# A nanobody against a DUF11 domain protein

A glycine sits midway along a short surface loop, and with no side chain it leaves its backbone open to an approaching partner. That loop, the neighbouring strands and several arginines form the site considered here, on a DUF11 domain-containing protein from Actinomycetes. The binder is a 116-residue nanobody, numbered sequentially rather than by an antibody scheme. Every structure and outcome here is a prediction, with no affinity measurement behind it.

Target: MSATTRYRAAMVVGAAALLMGGPAWALPQPAPHAVAAAPSNSDLEAVRIDPDAAPPGGETSLHAFVANLGPEATNSPLVITVNLPRGTEARDPYFPGDCEASGNHRTVRCEFPAGLKSQRTATAIVPIHLDQNLAPGTVLKGRWAVHSPDDRNQQNNRVEFDIKVEDAPPER

Starting nanobody: EVKLVESGGGLVQPGGSLRLSCAASGSTFEILNMGWYRQTPGKQRDLVADIDDELDPYYGDSVKGRFTISRDNTKNTVYLQMNSLKPEDTAVYYCYGFRMFTEKYWGQGTQVTVSS

Predicted complex (target, then binder):
């Protein structure tokens, strides 16, 4: 019944069965050369949306919202990188689910495939936990950026955002 | 493009110390994080420690209190001081770096062996 875990074994069969001592056909192939196309002509705008305010020890989230202003769709991946301020941590689950966080969970990288059409959007969602020791009334500053080889306008691809620390909720 | 050059690995007795270094060169603008993973045969890479460009470190539970990570932003170099080494710390240690606009970069790895 657990034979379906063989999917991981199939990938490990690539590594284990071949023990990576096999012939050149078992080595990684230079795929980027075969699929590398000229960058498209896209304009990727990072749109500022501040997380909701939250109390010390509370939760909020960042929606890193990217619009493709066009005129062309992307034909390369785009990457959203989030840098959260001291006093916060990113928490699972992210969207997309395979976003990667740094050890201190203040840097999160989310990759989106090519094909974002003109006048369409992509959003990374990063849940955020605020330290219990933050002073209410503090404004924490974070930033994020979008990158793609297809992006022809570098004046609109970065965002600073505020996280407002609100009063602690009443006891109970 | 970023190139990472590691040094400082080797053989040491239990209780001993080593200092690893990793220097980044090339297109080093806006390196956010630098740090170290380690890997033993048949296991996934484990995050040992990393440090951001504001010099805020993180340590994995198994090394906290024994290892110290530091970073010189003017040299784009990260250091890992490893004290009170145990046989369990034996692994290949990989430097990594992470720029805001690109993928992660990895060093070639350096072997650390802790044995009598």
């Amino acid at each position: 019944m657990s034979a379906t875990t063989r999917y991981r074994a199939a990938m490990v069969v690539g590594a284990a069965a071949l023990l990576m001592g096999g012939p050149a056909w078992a080595l990684p192939q230079p795929a980027p050369h075969a699929v590398a196309a000229a960058p498209s002509n896209s304009d990727l705008e990072a749109v500022r949306i501040d997380p909701d305010a939250a109390p010390p020890g509370g939760e909020t989230s960042l929606h890193a919202f990217v619009a493709n202003l066009g005129p062309e769709a992307t034909n390369s991946p785009l990457v959203i990188t989030v840098n959260l301020p001291r006093g916060t941590e990113a928490r699972d689950p992210y969207f997309p689910g395979d976003c990667e966080a740094s050890g201190n969970h203040r840097t999160v990288r989310c990759e989106f495939p090519a094909g974002l059409k003109s006048q369409r959007t992509a959003t990374a969602i990063v849940p955020i936990h605020l330290d219990q020791n933050l002073a209410p009334g503090t404004v924490l500053k974070g930033r994020w950026a979008v990158h793609s080889p297809d992006d022809r306008n570098q004046q609109n691809n970065r965002v600073e955002f505020d996280i407002k620390v609100e009063d602690a909720p009443p006891e109970r | 493009e970023v190139k990472l050059v590691e040094s400082g690995g080797g053989l040491v007795q239990p209780g001993g110390s080593l200092r690893l270094s990793c220097a980044a060169s090339g297109s080093t603008f806006e390196i956010l994080n630098m740090g170290w993973y380690r890997q033993t045969p048949g296991k996934q890479r484990d995050l040992v420690a990393d440090i951001d460009d504001e010099l805020d470190p993180y340590y994995g539970d198994s090394v906290k209190g024994r290892f110290t990570i530091s970073r010189d932003n003017t040299k784009n170099t990260v250091y890992l001081q490893m004290n009170s080494l145990k046989p369990e710390d034996t692994a290949v240690y990989y430097c990594y770096g992470f720029r805001m606009f690109t993928e992660k970069y990895w060093g070639q790895g350096t072997q650390v062996t802790v044995s009598s």

In the starting model, acidic residues in CDR1 and CDR2 pair with the target's Arg86, Arg106, Arg143 and Arg158, while hydrophobic residues in CDR3 lie against the strands. Each trial makes one or two replacements in the incumbent, the best design so far.

Trial 1. The L32Y variant, altered in CDR1, is predicted to bind more weakly. The binder's Leu32 only grazes the target's Thr81, Thr107 and Arg143, and the tyrosine version cannot be placed with confidence. A bulky ring may be hard to accommodate here, but that is a guess. Leucine stays.

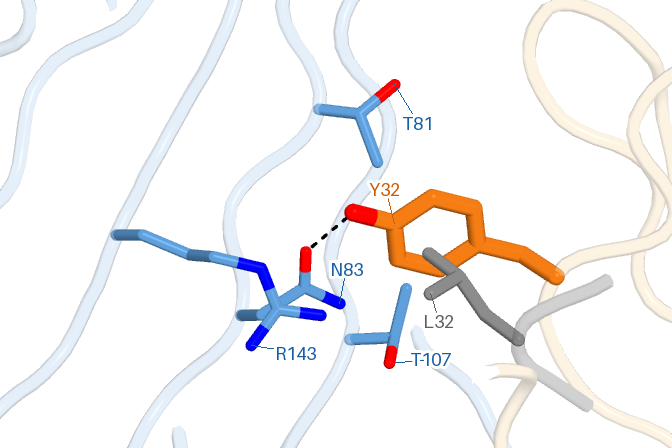
L32Y beside the target's Thr81, Asn83, Thr107 and Arg143, with the old side chain gray, the new one orange and target residues blue. Throughout, dashed lines are the polar contacts of just the one model drawn; the text follows the consensus of the predictions, so the two can differ.

Trial 2. The thing to know about L55E is that it leaves the modelled interaction about where it was. Glutamate at this CDR2 position could in principle pair with the target's Arg86, but like leucine it hardly reaches it. The incumbent stands.

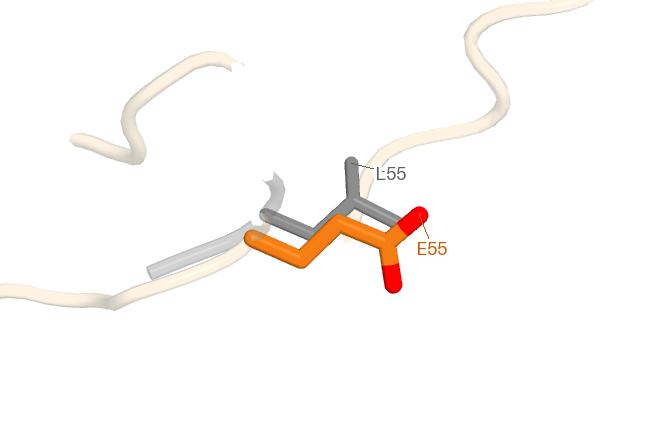
L55E, with no target residue near enough to be drawn.

Trial 3. Judged against the incumbent, F101Y in CDR3 brings no real change in predicted binding. The binder's Phe101 rests against the target's Ala145, His147 and Arg158. The tyrosine variant's placement is uncertain, so what its added hydroxyl does is unclear. Phenylalanine remains.

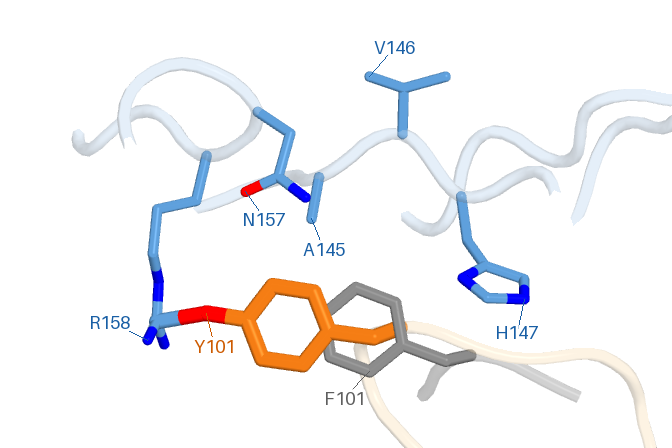
F101Y with the target's Ala145, Val146, His147, Asn157 and Arg158.

Trial 4. Pairing L32E in CDR1 with F98M in CDR3 gives a large predicted gain. The binder's Glu32 hydrogen-bonds to the target's Asn83, which leucine could not do. Where Phe98 lay against the target's Thr107 and Arg109, the more flexible Met98 meets the loop residues Ala101 and Ser102.

The whole nanobody shifts too. Its Asn33 gains contact with the target's Ser102 and a hydrogen bond to Asn104, and its framework Leu47 reaches the loop's glycine, Gly103. In exchange, the binder's Glu30 loses its salt bridges to Arg143 and Arg158, and Asp52 its bond to Asn104. A closer fit around the loop seems to outweigh these losses, though neither replacement can take the credit alone. Both carry forward.

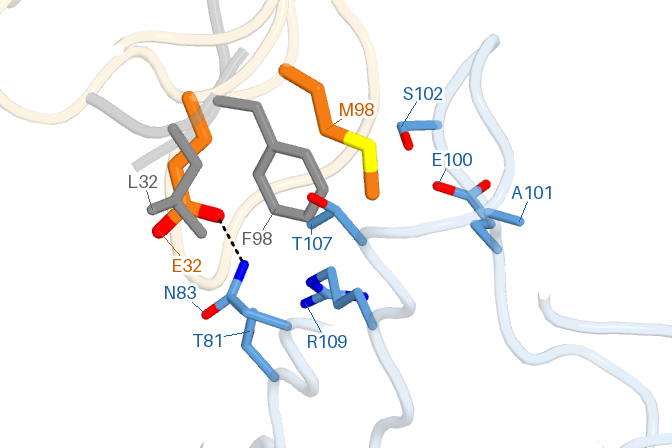
L32E and F98M among the target's Thr81, Asn83, Glu100, Ala101, Ser102, Thr107 and Arg109.

Trial 5. E32V weakens the computed interaction. Valine cannot keep the hydrogen bond to the target's Asn83 and merely brushes that residue, Thr107 and Arg143. The pose moves again: the binder's Glu30 and Asp52 recover their earlier bonds, while its Asn33 lets go of the target's Ser102, Asn104 and Thr107. This suggests that Glu32 helps hold the nanobody where Asn33 can engage. Glutamate is kept.

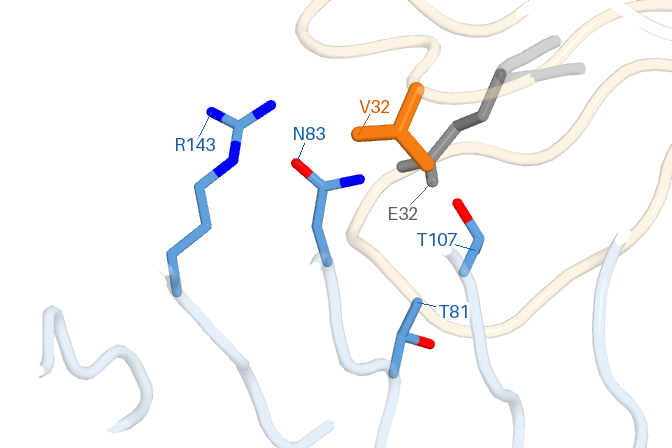
E32V with the target's Thr81, Asn83, Thr107 and Arg143.

Trial 6. Compared with the incumbent, N33T in CDR1 is expected to bind far more weakly. The binder's Asn33 touches the target's Ser102 and hydrogen-bonds to both Asn104 and Thr107. Threonine yields no reliable model of the complex; its shorter, branched side chain probably cannot bridge the same partners. Asparagine stays.

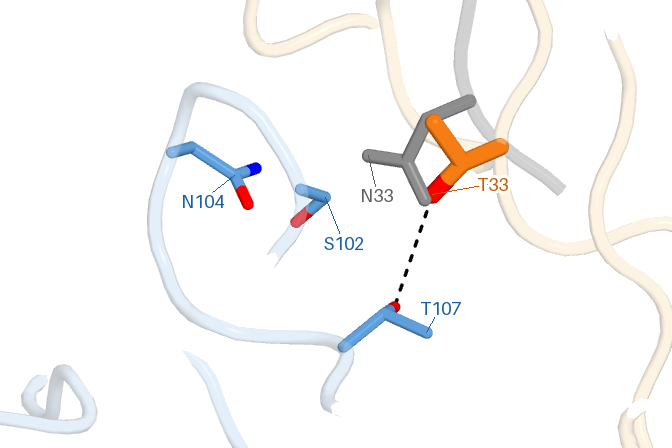
N33T with the target's Ser102, Asn104 and Thr107.

Trial 7. For D56L in CDR2 together with T102V in CDR3, the predicted verdict is strongly detrimental. The binder's Asp56 forms salt bridges with the target's Arg86 and Arg106, whereas its Thr102 scarcely contacts Arg109. Removing the charge between two arginines is the likelier cause, but the variant's position is uncertain and the two effects cannot be separated. Neither replacement is retained.

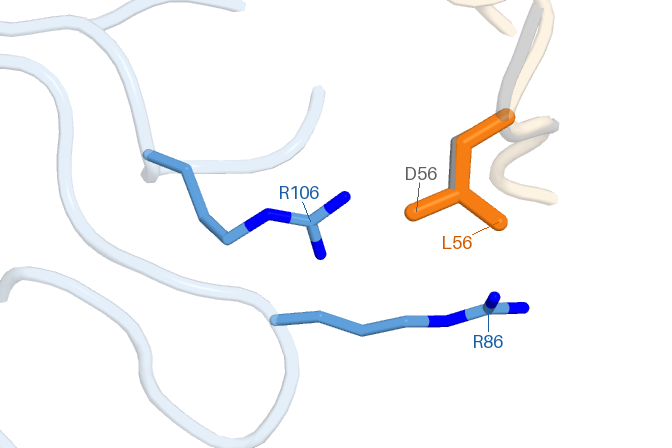
D56L with the target's Arg86 and Arg106, the variant overlaid on the earlier design's pose.

Trial 8. T102S strengthens the modelled interaction. Serine keeps threonine's hydroxyl and drops its methyl group, yet both residues only skim the target's Arg109, so the contacts do not explain the gain. The binder's Ser102 joins the incumbent.

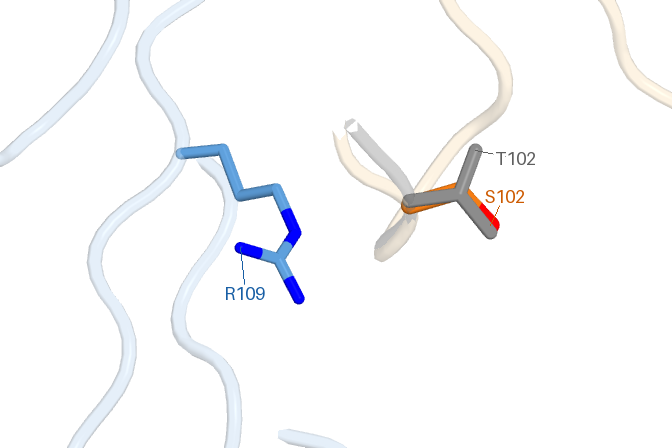
T102S beside the target's Arg109.

Trial 9. Set against the incumbent, F101Q greatly diminishes predicted binding. In the current pose, the binder's Phe101 covers the target's Val79, Thr81, Ala145, Val146 and His147, and its backbone hydrogen-bonds to Thr81 and Arg109. Glutamine keeps only His147, which it touches and hydrogen-bonds. A polar amide is apparently a poor substitute for a broad ring on this largely nonpolar patch. Phenylalanine stays.

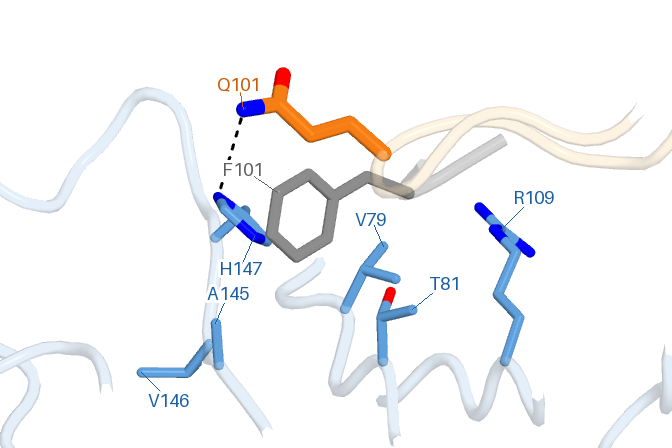
F101Q with the target's Val79, Thr81, Arg109, Ala145, Val146 and His147.

Trial 10. The E103K variant, a charge reversal in CDR3, is computed to bind better. The binder's Glu103 sits close to the target's Glu111, an awkward meeting of negative charges. Lysine removes this and lies against the target's Arg109. Since it forms no salt bridge, relief of repulsion is the plausible explanation. Lys103 carries forward.

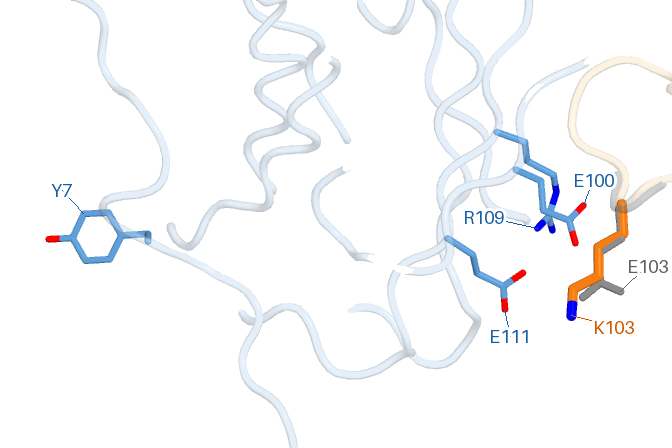
E103K with the target's Tyr7, Glu100, Arg109 and Glu111.

Trial 11. Combining D50S in CDR2 with F101L sharply weakens the predicted interaction. The binder's Asp50 nestles against the target's Gly103 and Asn104 and hydrogen-bonds to the loop's backbone, while Phe101 covers the strand patch. Both side chains shrink, and no dependable pose emerges, so this trial cannot divide the blame. The incumbent stands.

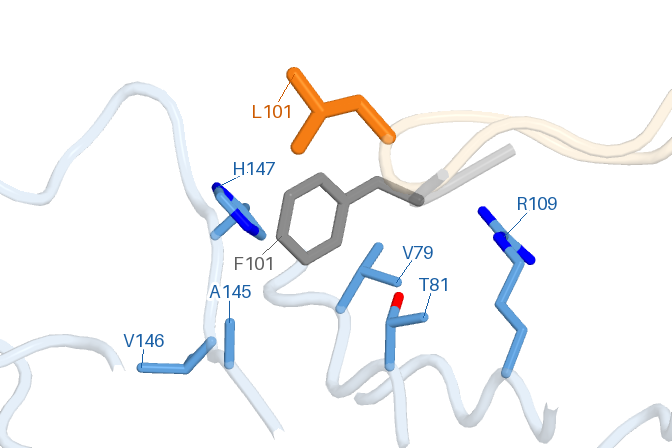
F101L, one of this trial's two replacements, with the target's Val79, Thr81, Arg109, Ala145, Val146 and His147.

Trial 12. Judged against the present incumbent, F101Y lowers predicted binding. Tyrosine still touches the target's Thr81 and His147 and keeps the backbone bond to Arg109. It adds a hydrogen bond to Arg158, and the binder's Ser102 gains a backbone bond to Arg109. But contact with Val79, Ala145 and Val146 disappears, as does the backbone bond to Thr81.

The hydroxyl may draw the ring off the patch. The same replacement makes little difference in the starting design, perhaps because the ring is less fully engaged there. Phenylalanine is retained.

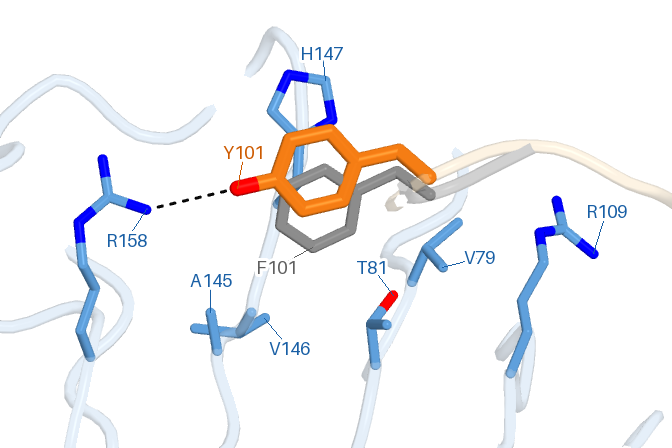
F101Y with the target's Val79, Thr81, Arg109, Ala145, Val146, His147 and Arg158.

Trial 13. The computed verdict on Y58W in CDR2 is a large loss. The binder's Tyr58 hydrogen-bonds to the target's Glu89 and lies along Gly103, Asn104 and His105. Tryptophan keeps only Gly103 and Asn104. The binder's Asp50 also loses its bond to the Gly103 backbone, and Met98 its contact with the target's Thr107. The larger ring, lacking the hydroxyl, seems to unsettle the fit around the loop. Tyrosine stays.

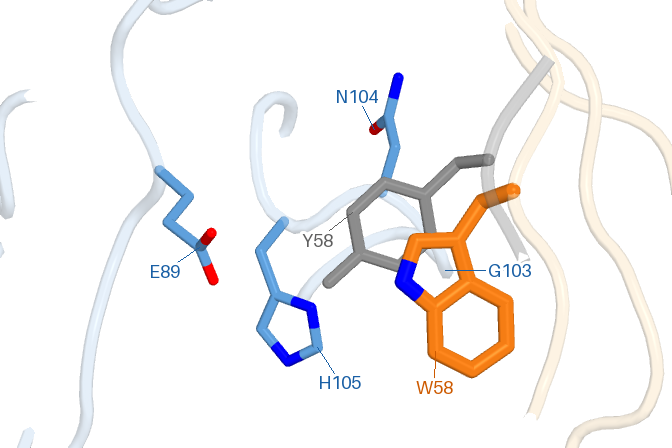
Y58W with the target's Glu89, Gly103, Asn104 and His105.

Trial 14. N33Q with F101K leaves the predicted interaction much weaker. One replacement lengthens the side chain that links the target's Asn104 and Thr107; the other puts a charge where the ring covered Val79 and Ala145. Either could be harmful, and with no trustworthy pose the contacts cannot decide. Both are dropped.

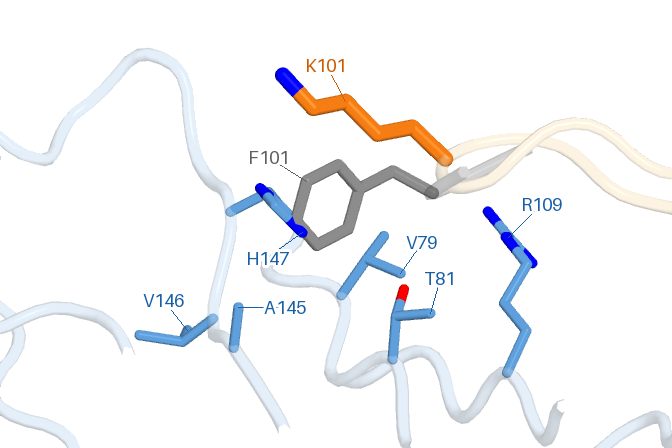
F101K, one of this trial's two replacements, with the target's Val79, Thr81, Arg109, Ala145, Val146 and His147.

Trial 15. Relative to the incumbent, N33Q alone greatly reduces modelled binding. Glutamine still touches the target's Ser102 but makes neither hydrogen bond, to Asn104 or Thr107. The binder's Tyr58 also loses the target's His105, and Met98 loses Thr107. As threonine also fares badly, the position seems to need an amide at just asparagine's reach. Asn33 remains.

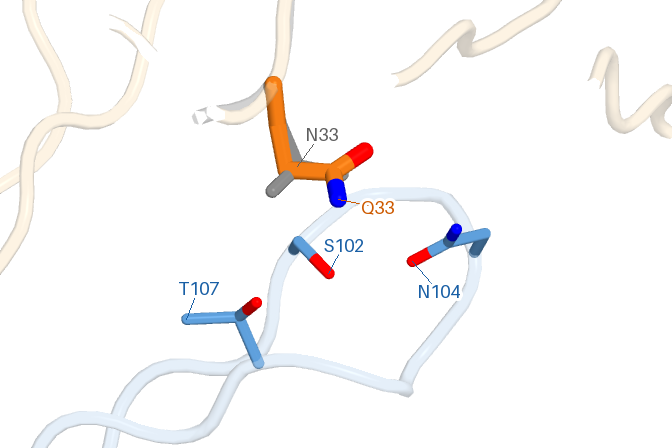
N33Q with the target's Ser102, Asn104 and Thr107.

Trial 16. On its own, F101L is predicted to be detrimental. Leucine keeps the target's His147 and the backbone bond to Arg109 but leaves the rest of the patch. The binder's Lys103 gains contact with the target's Glu100, while Asn33 and Met98 both lose Thr107. Hydrophobicity without the ring's breadth appears insufficient. The drop is smaller than in trial 11, suggesting that D50S adds harm there. The incumbent stands.

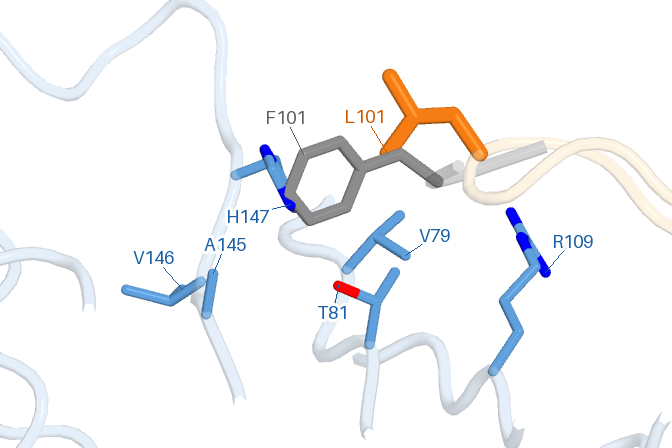
F101L with the target's Val79, Thr81, Arg109, Ala145, Val146 and His147.

The best design overall is the one from trial 10, carrying L32E, F98M, T102S and E103K. It is predicted to bind far better than the start, with moderate confidence in the modelled interface.

Final nanobody: EVKLVESGGGLVQPGGSLRLSCAASGSTFEIENMGWYRQTPGKQRDLVADIDDELDPYYGDSVKGRFTISRDNTKNTVYLQMNSLKPEDTAVYYCYGMRMFSKKYWGQGTQVTVSS

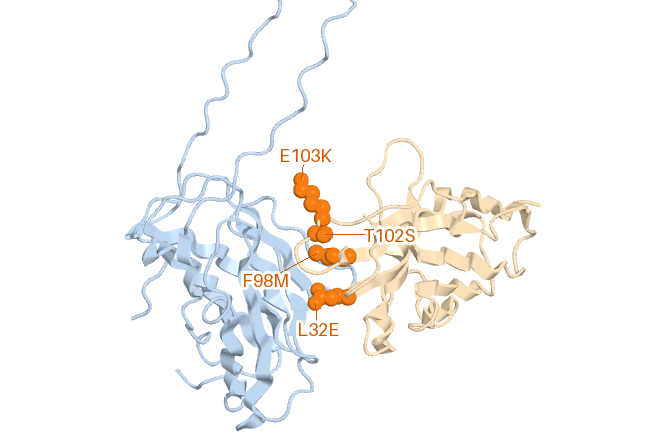
The final complex, with the target pale blue, the binder pale orange and side chains that differ from the start as orange spheres.

The predictions favor a binder that holds both the target's glycine loop and the strand patch around Val79 and Ala145. At the loop, they prefer asparagine at binder position 33, bridging the target's Asn104 and Thr107, and tyrosine at 58, reaching Glu89. Aspartate at 50 bonds to the loop's backbone, and methionine at 98 lies alongside, although neither is tested alone. On the strands, the best fit found is phenylalanine at 101.

Around these anchors, the models favor glutamate at binder position 32 for the target's Asn83, and retain aspartates at 52 and 56 facing Arg106 and Arg86. They also prefer serine at 102, for unclear reasons, and lysine at 103. They disfavor an acid beside the target's Glu111, a different reach at binder position 33, a bulkier ring at 58, and a polar or smaller side chain at 101.